# A nanobody against an aminopeptidase P family N-terminal domain

A histidine at the end of a helix marked one edge of this binding site, offering a ring that could both pack and form hydrogen bonds. From there the surface ran across a short hydrophobic strand to a second helix bearing an asparagine and a tyrosine. The target was an aminopeptidase P family N-terminal domain-containing protein from a Mesorhizobium species, possibly just one domain of it. Every structure and verdict that follows came from computation, and no affinity was measured.

Target sequence: MNEPTNSGMDFPVEEYRTRLQRTQEEMAKHDLPVLLLHQPENIQYLTGLDSGAGFFSYHAVAVPSHGDPVLILRDVEIPAAHVTSWVRSHTSYA

Starting nanobody: DVQLQASGGGSVQAGGSLRLSCVASQNLSDDALLGWYRQVPGSQRERVALILLVLTGYAGSVEGRFTISRDNAKNSIYLQMNNLKPEDSAVYYCRASDDGDYWGQGTQVTVSS

Computed backbone of the complex, before any changes:
Amino acid sequence: MNEPTNSGMDFPVEEYRTRLQRTQEEMAKHDLPVLLLHQPENIQYLTGLDSGAGFFSYHAVAVPSHGDPVLILRDVEIPAAHVTSWVRSHTSYA
Amino acid sequence: DVQLQASGGGSVQAGGSLRLSCVASQNLSDDALLGWYRQVPGSQRERVALILLVLTGYAGSVEGRFTISRDNAKNSIYLQMNNLKPEDSAVYYCRASDDGDYWGQGTQVTVSS
Repeated sequence: MNEPTNSGMDFPVEEYRTRLQRTQEEMAKHDLPVLLLHQPENIQYLTGLDSGAGFFSYHAVAVPSHGDPVLILRDVEIPAAHVTSWVRSHTSYA
Repeated sequence: DVQLQASGGGSVQAGGSLRLSCVASQNLSDDALLGWYRQVPGSQRERVALILLVLTGYAGSVEGRFTISRDNAKNSIYLQMNNLKPEDSAVYYCRASDDGDYWGQGTQVTVSS
């Protein structure tokens, strides 16, 4: 029995959660309560998000030292987040 | 002890670019917190950019304009600053934090309108 991966994700959810856990461990070592990532490759590295945009669309991820990250997206990017990312917490704007 | 030497500051017109460099006297560990900070006289030092592991983070005011990077072979940390604005004028300090907490001496960036 294979658990389905999100059809647009490059890696299984477990890989992204491992990356997140290591990041959060390092954040704790350095007393960083939150990390705000803006670079598309960094966001994709932790969350899988791939909107396919080649343009400068603002999106970010807020990574707390504990718990799940929150994607910060335009409303139109939410369908791509649903397909490509394991992260379900979103804050969106028009 | 690690010594950090910052350079690359200068005067530039708004819209211009500068590249700051920070050379460490010793290898920086892969899990060190690396960063660039800036300070305007009379204000507290603010974090501008950081590297943690493979990740890079930025202050909202510089997002999309500044890029932090490292070159392990040269023990160096860089800050590429594009589309500079007068409010970016400040002394910029590099930082490396691992077993100890080390700061560069600062390099002045002045952006004229």

We numbered each chain sequentially, without an antibody numbering scheme. At the outset, the nanobody's CDR2 made most of the contacts, while CDR1 lay against the target helix carrying Glu26 and His30. Each design mutated the incumbent, the best nanobody so far, and was compared with it.

## 1. Leu55Ile

We began in CDR2, where Leu55 nestled among the target's Thr23, Leu37, Asn42, Tyr45 and Leu46, and changed it to isoleucine. The design came out behind in the prediction, and leucine stayed. No reliable pose emerged, so we could not inspect the new contacts. Isoleucine has the same volume but branches closer to the backbone, which suggested that this pocket was sensitive to shape.

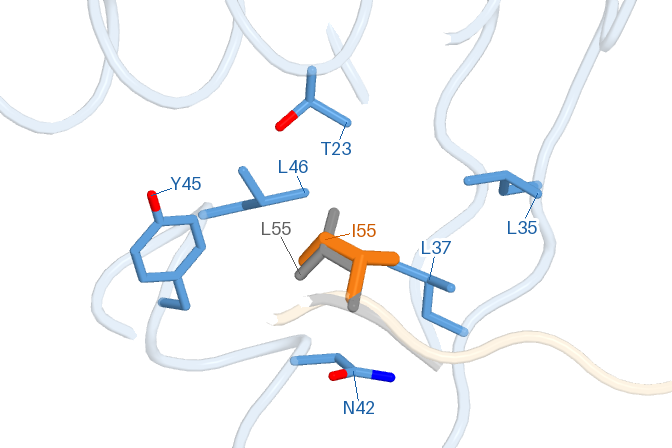
Leu55Ile beside target Thr23, Leu35, Leu37, Asn42, Tyr45 and Leu46, with the old side chain gray, the new one orange and the target's residues blue. Dashes in these pictures mark polar contacts in a single prediction; the discussion ignores those that don't recur across predictions.

## 2. Leu50Met

Leu50, also in CDR2, rested on the target's Leu35 and was replaced by methionine. Predicted affinity was essentially unchanged, so the incumbent remained. Methionine lay against the same leucine, and this hydrophobic contact seemed equally content with a branched side chain or a flexible, linear one.

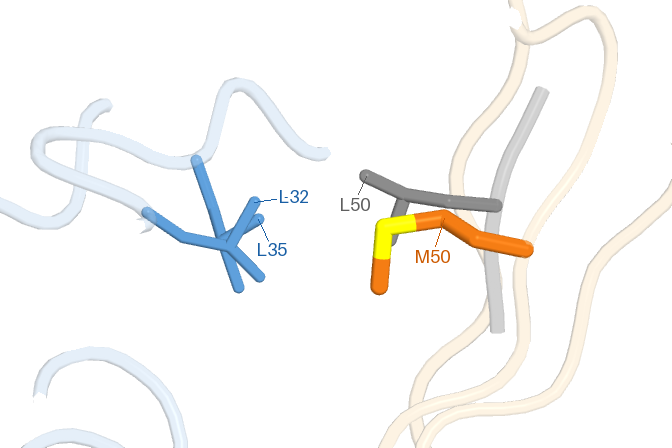
Leu50Met with target Leu32 and Leu35.

## 3. Ser97Asp

Over in CDR3, Ser97 only grazed the target's His30. With aspartate in its place, predicted affinity rose, and we had a new incumbent. Asp97 both packed against the histidine and hydrogen-bonded to it. A carboxylate reaches farther than a serine hydroxyl and is a good acceptor for an imidazole NH, which probably explained the gain.

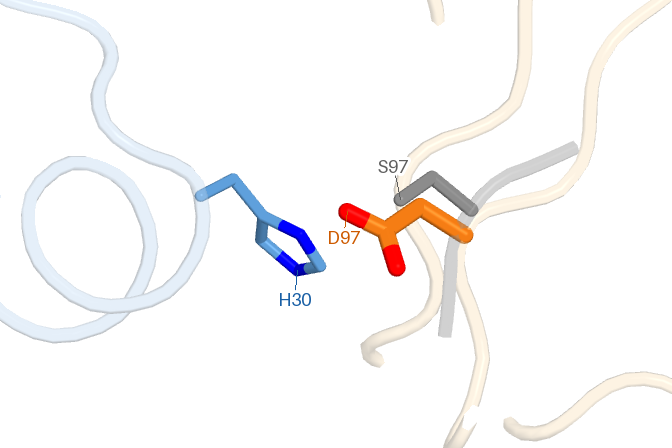
Ser97Asp with target His30.

## 4. Asp97Tyr

The next design traded that aspartate, with its packing and hydrogen bond to the target's His30, for tyrosine. It fell far behind in the prediction, and we kept Asp97. The complex could not be modelled with confidence. Plausibly the large ring had no room there, and its distant hydroxyl could not stand in for the carboxylate.

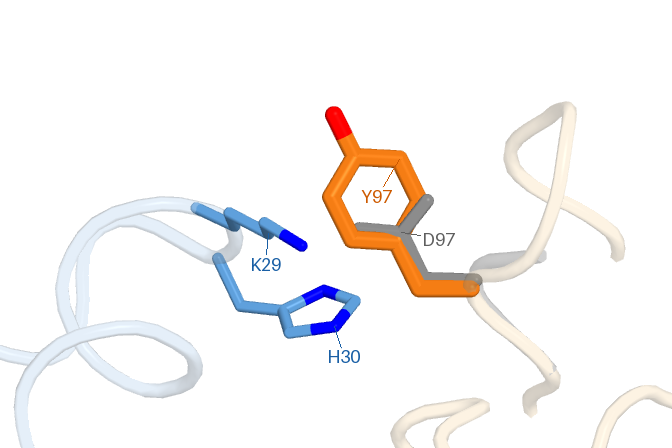
Asp97Tyr, laid onto the earlier design's pose, with target Lys29 and His30.

## 5. Asp97Thr

Threonine offered a small, neutral alternative to Asp97, still bonded to the target's His30 in the incumbent. This mutation was expected to hurt and was not retained. Thr97 touched the histidine but made no hydrogen bond, suggesting that contact alone did not supply what aspartate had.

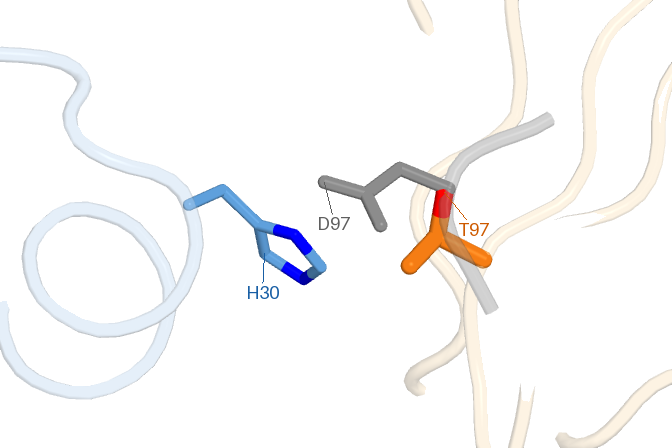
Asp97Thr with target His30.

## 6. Val54Phe

Back in CDR2, Val54 leaned on the target's Tyr45, and we now had phenylalanine there. The design came out ahead in the prediction and became the incumbent. Phe54 kept the same partner, likely giving the tyrosine a broader, aromatic surface to rest against. Next door, the nanobody's Leu55 also shifted its contacts, gaining the target's Leu35 and losing Leu46.

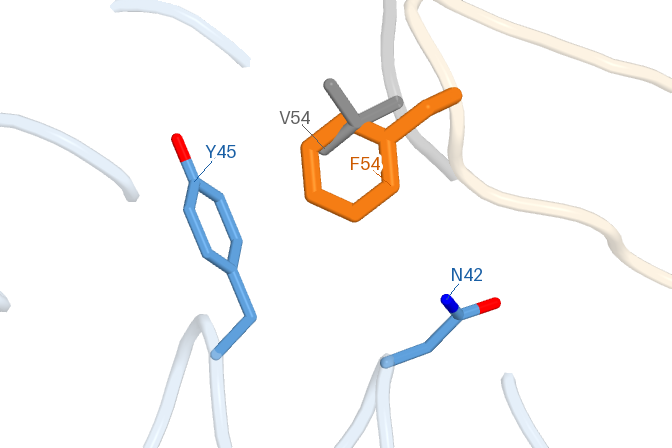
Val54Phe with target Asn42 and Tyr45.

## 7. Phe54Trp

Tryptophan then enlarged the ring at position 54, where phenylalanine lay on the target's Tyr45. Predicted affinity fell, so Phe54 stayed. Trp54 still packed on the tyrosine, and the contacts did not explain the loss. Perhaps a single ring already filled the useful space.

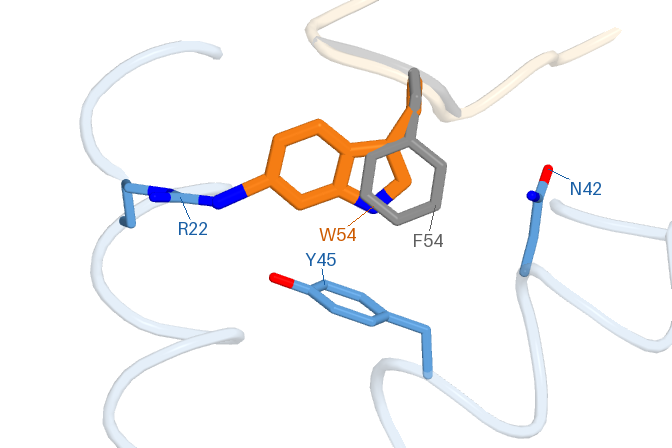
Phe54Trp with target Arg22, Asn42 and Tyr45.

## 8. Asp97Asn

Asparagine kept the outline of Asp97, the hydrogen-bonding partner of the target's His30, while removing its charge. Predicted affinity was much lower, and the incumbent stood. There was no trustworthy pose to examine. Because the two side chains are so alike in size, the carboxylate itself seemed to matter, as a charge or as a stronger acceptor.

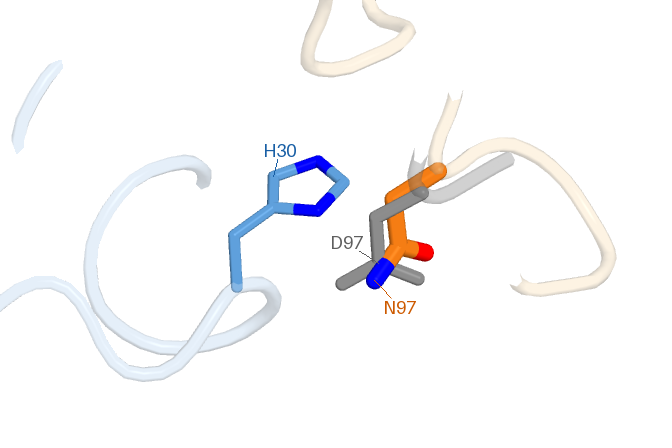
Asp97Asn with target His30.

## 9. Leu53Phe

Leu53 in CDR2 lay across Arg22 and Glu26, a turn apart on the target's helix. Changing it to phenylalanine put the design behind in the prediction, and leucine was retained. The ring touched Glu26 but no longer Arg22. In this setting, the rigid side chain may have fitted the two long target side chains less well.

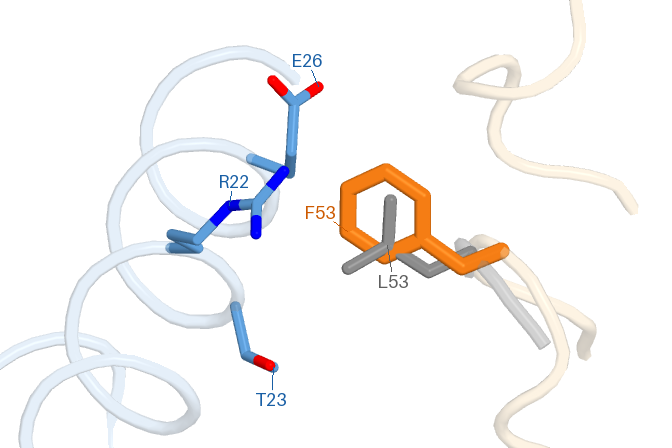
Leu53Phe with target Arg22, Thr23 and Glu26.

## 10. Thr56Ile

Thr56 in CDR2 hydrogen-bonded to the target's Asn42 through both its backbone and its side chain. Isoleucine preserved the branching and removed the hydroxyl. The mutation was expected to hurt badly, and we left it behind. Ile56 kept the backbone bond and picked up packing on the target's Gln39, but the side-chain bond was gone. Apparently a nonpolar contact was poor compensation for leaving the asparagine's amide without that partner.

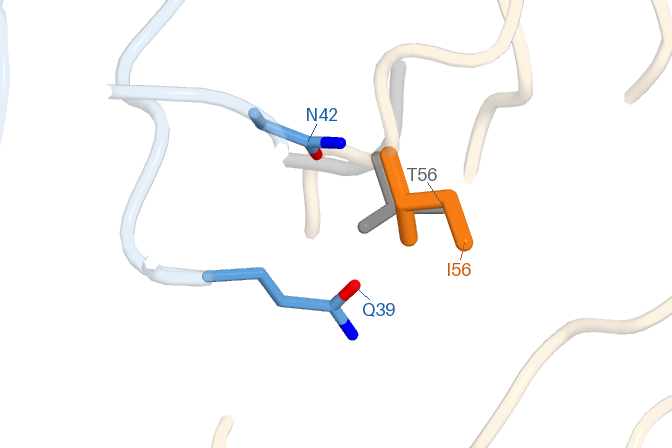
Thr56Ile with target Gln39 and Asn42.

## 11. Tyr58Trp

The nanobody's Tyr58, in CDR2, was by now just brushing the target's Leu36, His38 and Gln39. When it became tryptophan, predicted affinity dropped sharply, and the incumbent held.

Yet Trp58 looked well connected, with a backbone-to-backbone hydrogen bond to the target's Leu36 and both packing and a hydrogen bond to His38. Meanwhile, the nanobody's framework residue Glu63 lost its own contact with His38. That displacement may have contributed, although the contacts did not readily account for so large a loss.

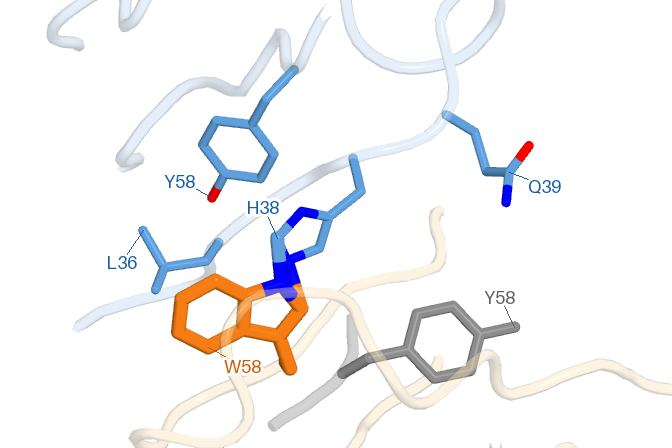
The nanobody's Tyr58Trp mutation with target Leu36, His38 and Gln39, and the target's own Tyr58.

## 12. Leu53Arg

We returned to Leu53, still spanning the target's Arg22 and Glu26, with arginine as the replacement. This design finished far behind in the prediction and was dropped. It yielded no dependable pose. An arginine might have paired with the glutamate, but it would also have brought positive charge near the target's arginine and given up compact hydrophobic packing.

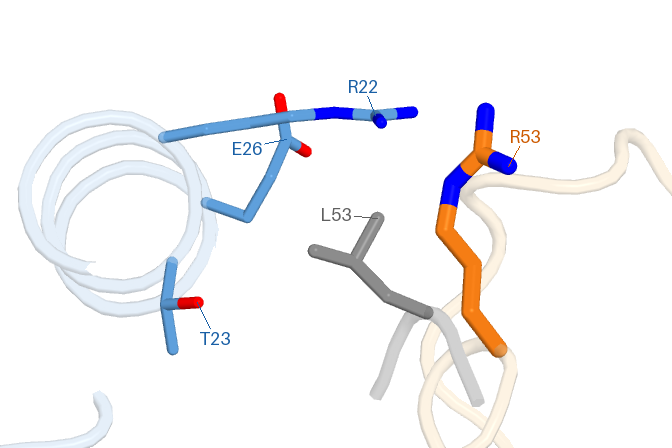
Leu53Arg, laid onto the earlier design's pose, with target Arg22, Thr23 and Glu26.

## 13. Leu53Phe, Gly57Asp and Asp97Asn

Here three mutations arrived together. Leu53, on the target's Arg22 and Glu26, became phenylalanine. Gly57 in CDR2, which scarcely reached the target's Leu35 and Leu36, became aspartate. Asp97, bonded to the target's His30, became asparagine. Predicted affinity was higher, and all three passed into the new incumbent.

Asp57 packed on the target's Leu35 and hydrogen-bonded to the backbone of Leu36. Phe53 now reached both Arg22 and Glu26, while Asn97 touched His30 without a hydrogen bond. Elsewhere, the nanobody's Phe54 gained a backbone hydrogen bond to the target's Asn42. Its Leu50 and Leu55 lost contact with the target's Leu35, and its Leu52 with Met27.

Two of these mutations had each lowered predicted affinity alone, so Asp57 was a tempting explanation: a strand's edge can offer backbone NH groups to a carboxylate. But Gly57Asp was never tried by itself, and the loop's contacts had rearranged, so the credit belonged to the combination.

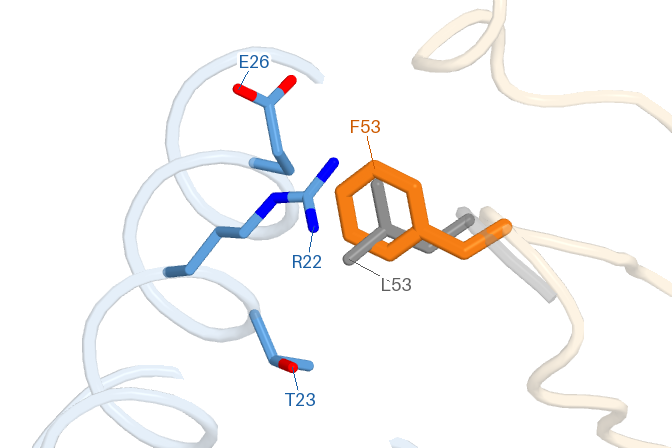
Leu53Phe, one of this design's three mutations, with target Arg22, Thr23 and Glu26.

## 14. Ala32Asp

Ala32 in CDR1 made only glancing contact with the target's His30, and this design substituted aspartate. Predicted affinity fell steeply, so alanine stayed. Asp32 found no lasting partner on the target, although the nanobody's Asn97 gained a hydrogen bond to His30. The contacts left the loss unexplained. An unpaired charge beside the nanobody's Asp30 and Asp31 may have unsettled the loop.

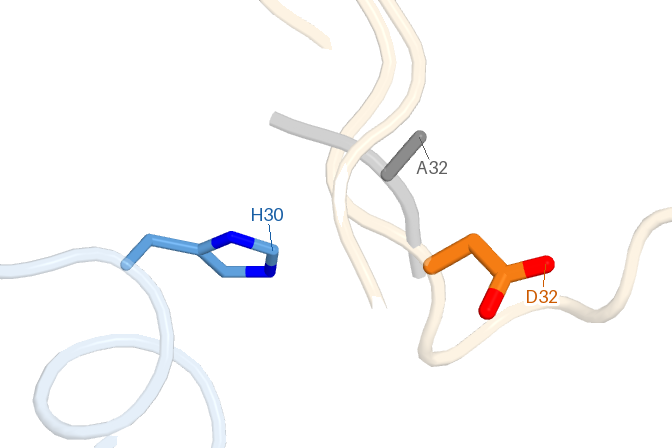
Ala32Asp with target His30.

## 15. Leu55Tyr

Leu55 now sat against the target's Thr23, Leu37 and Asn42. Replacing it with tyrosine was expected to hurt severely, and the incumbent was unchanged. As with isoleucine, the modelling settled on no convincing pose. The pocket seemed to suit leucine's particular shape, tolerating neither an earlier branch nor a bulky, polar-tipped ring.

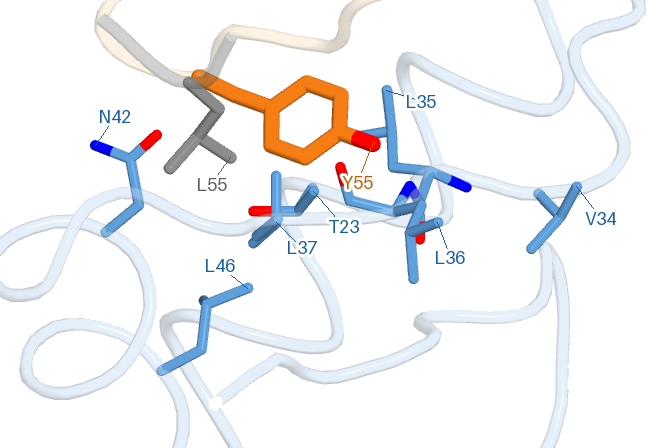
Leu55Tyr, laid onto the earlier design's pose, with target Thr23, Val34, Leu35, Leu36, Leu37, Asn42 and Leu46.

## 16. Asn97Asp

In the incumbent, Asn97 rested on the target's His30 without bonding to it. Restoring aspartate brought the design out ahead in the prediction, and it took over as incumbent. The hydrogen bond returned alongside the packing. Aspartate had now outdone asparagine in two backgrounds, which suggested that the triple mutant had advanced despite its Asn97.

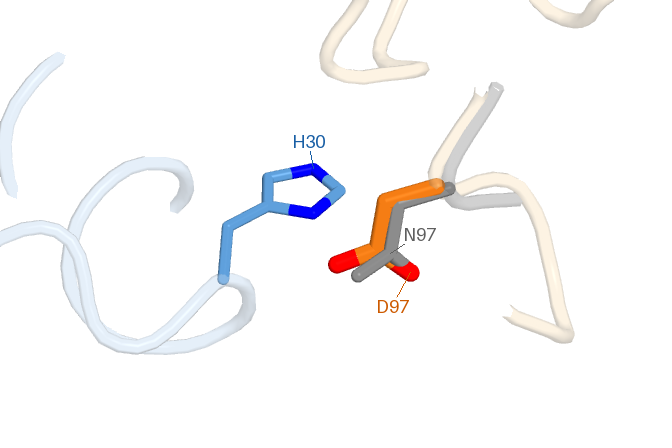
Asn97Asp with target His30.

## 17. Asp57Glu

Asp57 packed against the target's Leu35 and Leu36 and hydrogen-bonded to the latter's backbone. Glutamate carried the same charge one carbon farther out. Predicted affinity was far lower, and we kept aspartate. Glu57 retained the hydrogen bond and the Leu35 contact but lost the packing on Leu36. The longer, more flexible chain probably sat less snugly against the strand, though that small change in contacts only partly explained the size of the drop.

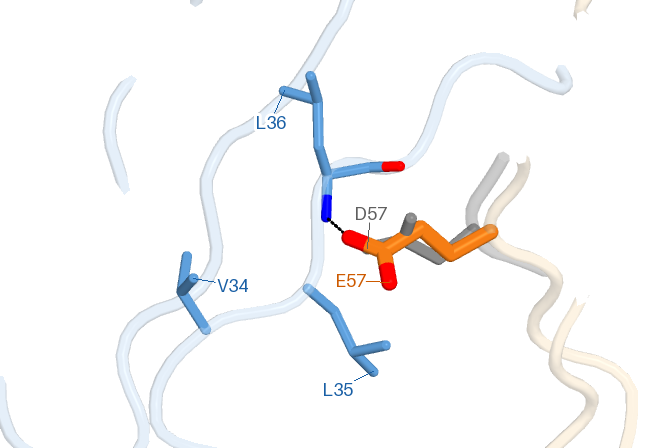
Asp57Glu with target Val34, Leu35 and Leu36.

## What this target wanted

The best nanobody was design 16, carrying Leu53Phe, Val54Phe, Gly57Asp and Ser97Asp. It came out far ahead of the start in the prediction, with a confidently modelled interface.

Final sequence: DVQLQASGGGSVQAGGSLRLSCVASQNLSDDALLGWYRQVPGSQRERVALILFFLTDYAGSVEGRFTISRDNAKNSIYLQMNNLKPEDSAVYYCRADDDGDYWGQGTQVTVSS

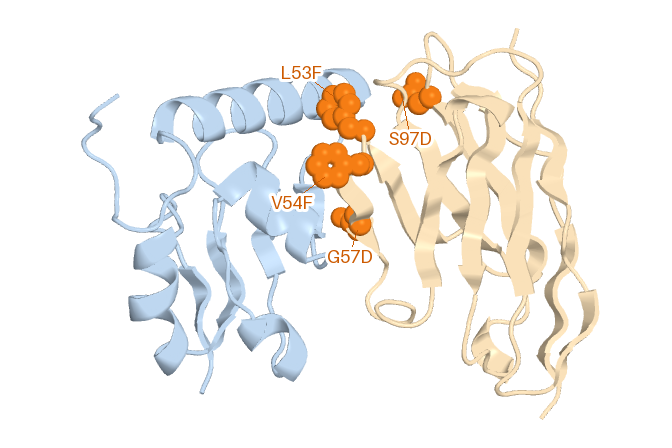
The whole final complex, with the target pale blue, the nanobody pale orange and the side chains that differ from the start shown as orange spheres.

CDR2 carried most of the interface. The predictions favored phenylalanine at nanobody position 54 against the target's Tyr45, and leucine at 55 among the target's Thr23, Leu37 and Asn42. They favored threonine at 56, bonding to the target's Asn42 through both backbone and side chain, and a short aspartate at 57 against the backbone of the target's Leu36. Position 53 suited a hydrophobic side chain spanning the target's Arg22 and Glu26, with phenylalanine succeeding only in combination. Position 50 took leucine or methionine about equally.

At the target's His30, the predictions favored aspartate at nanobody position 97 over every alternative tried, while CDR1's Asp31 and Leu33 also contacted the histidine. They argued against arginine at nanobody position 53, aspartate at 32, isoleucine or tyrosine at 55, and loss of the hydroxyl at 56. They also disfavored extra size for its own sake, whether tryptophan at 54 or 58, glutamate at 57 or tyrosine at 97. Overall, the modelled site preferred closely fitted hydrophobic side chains and short polar ones placed right beside their partners.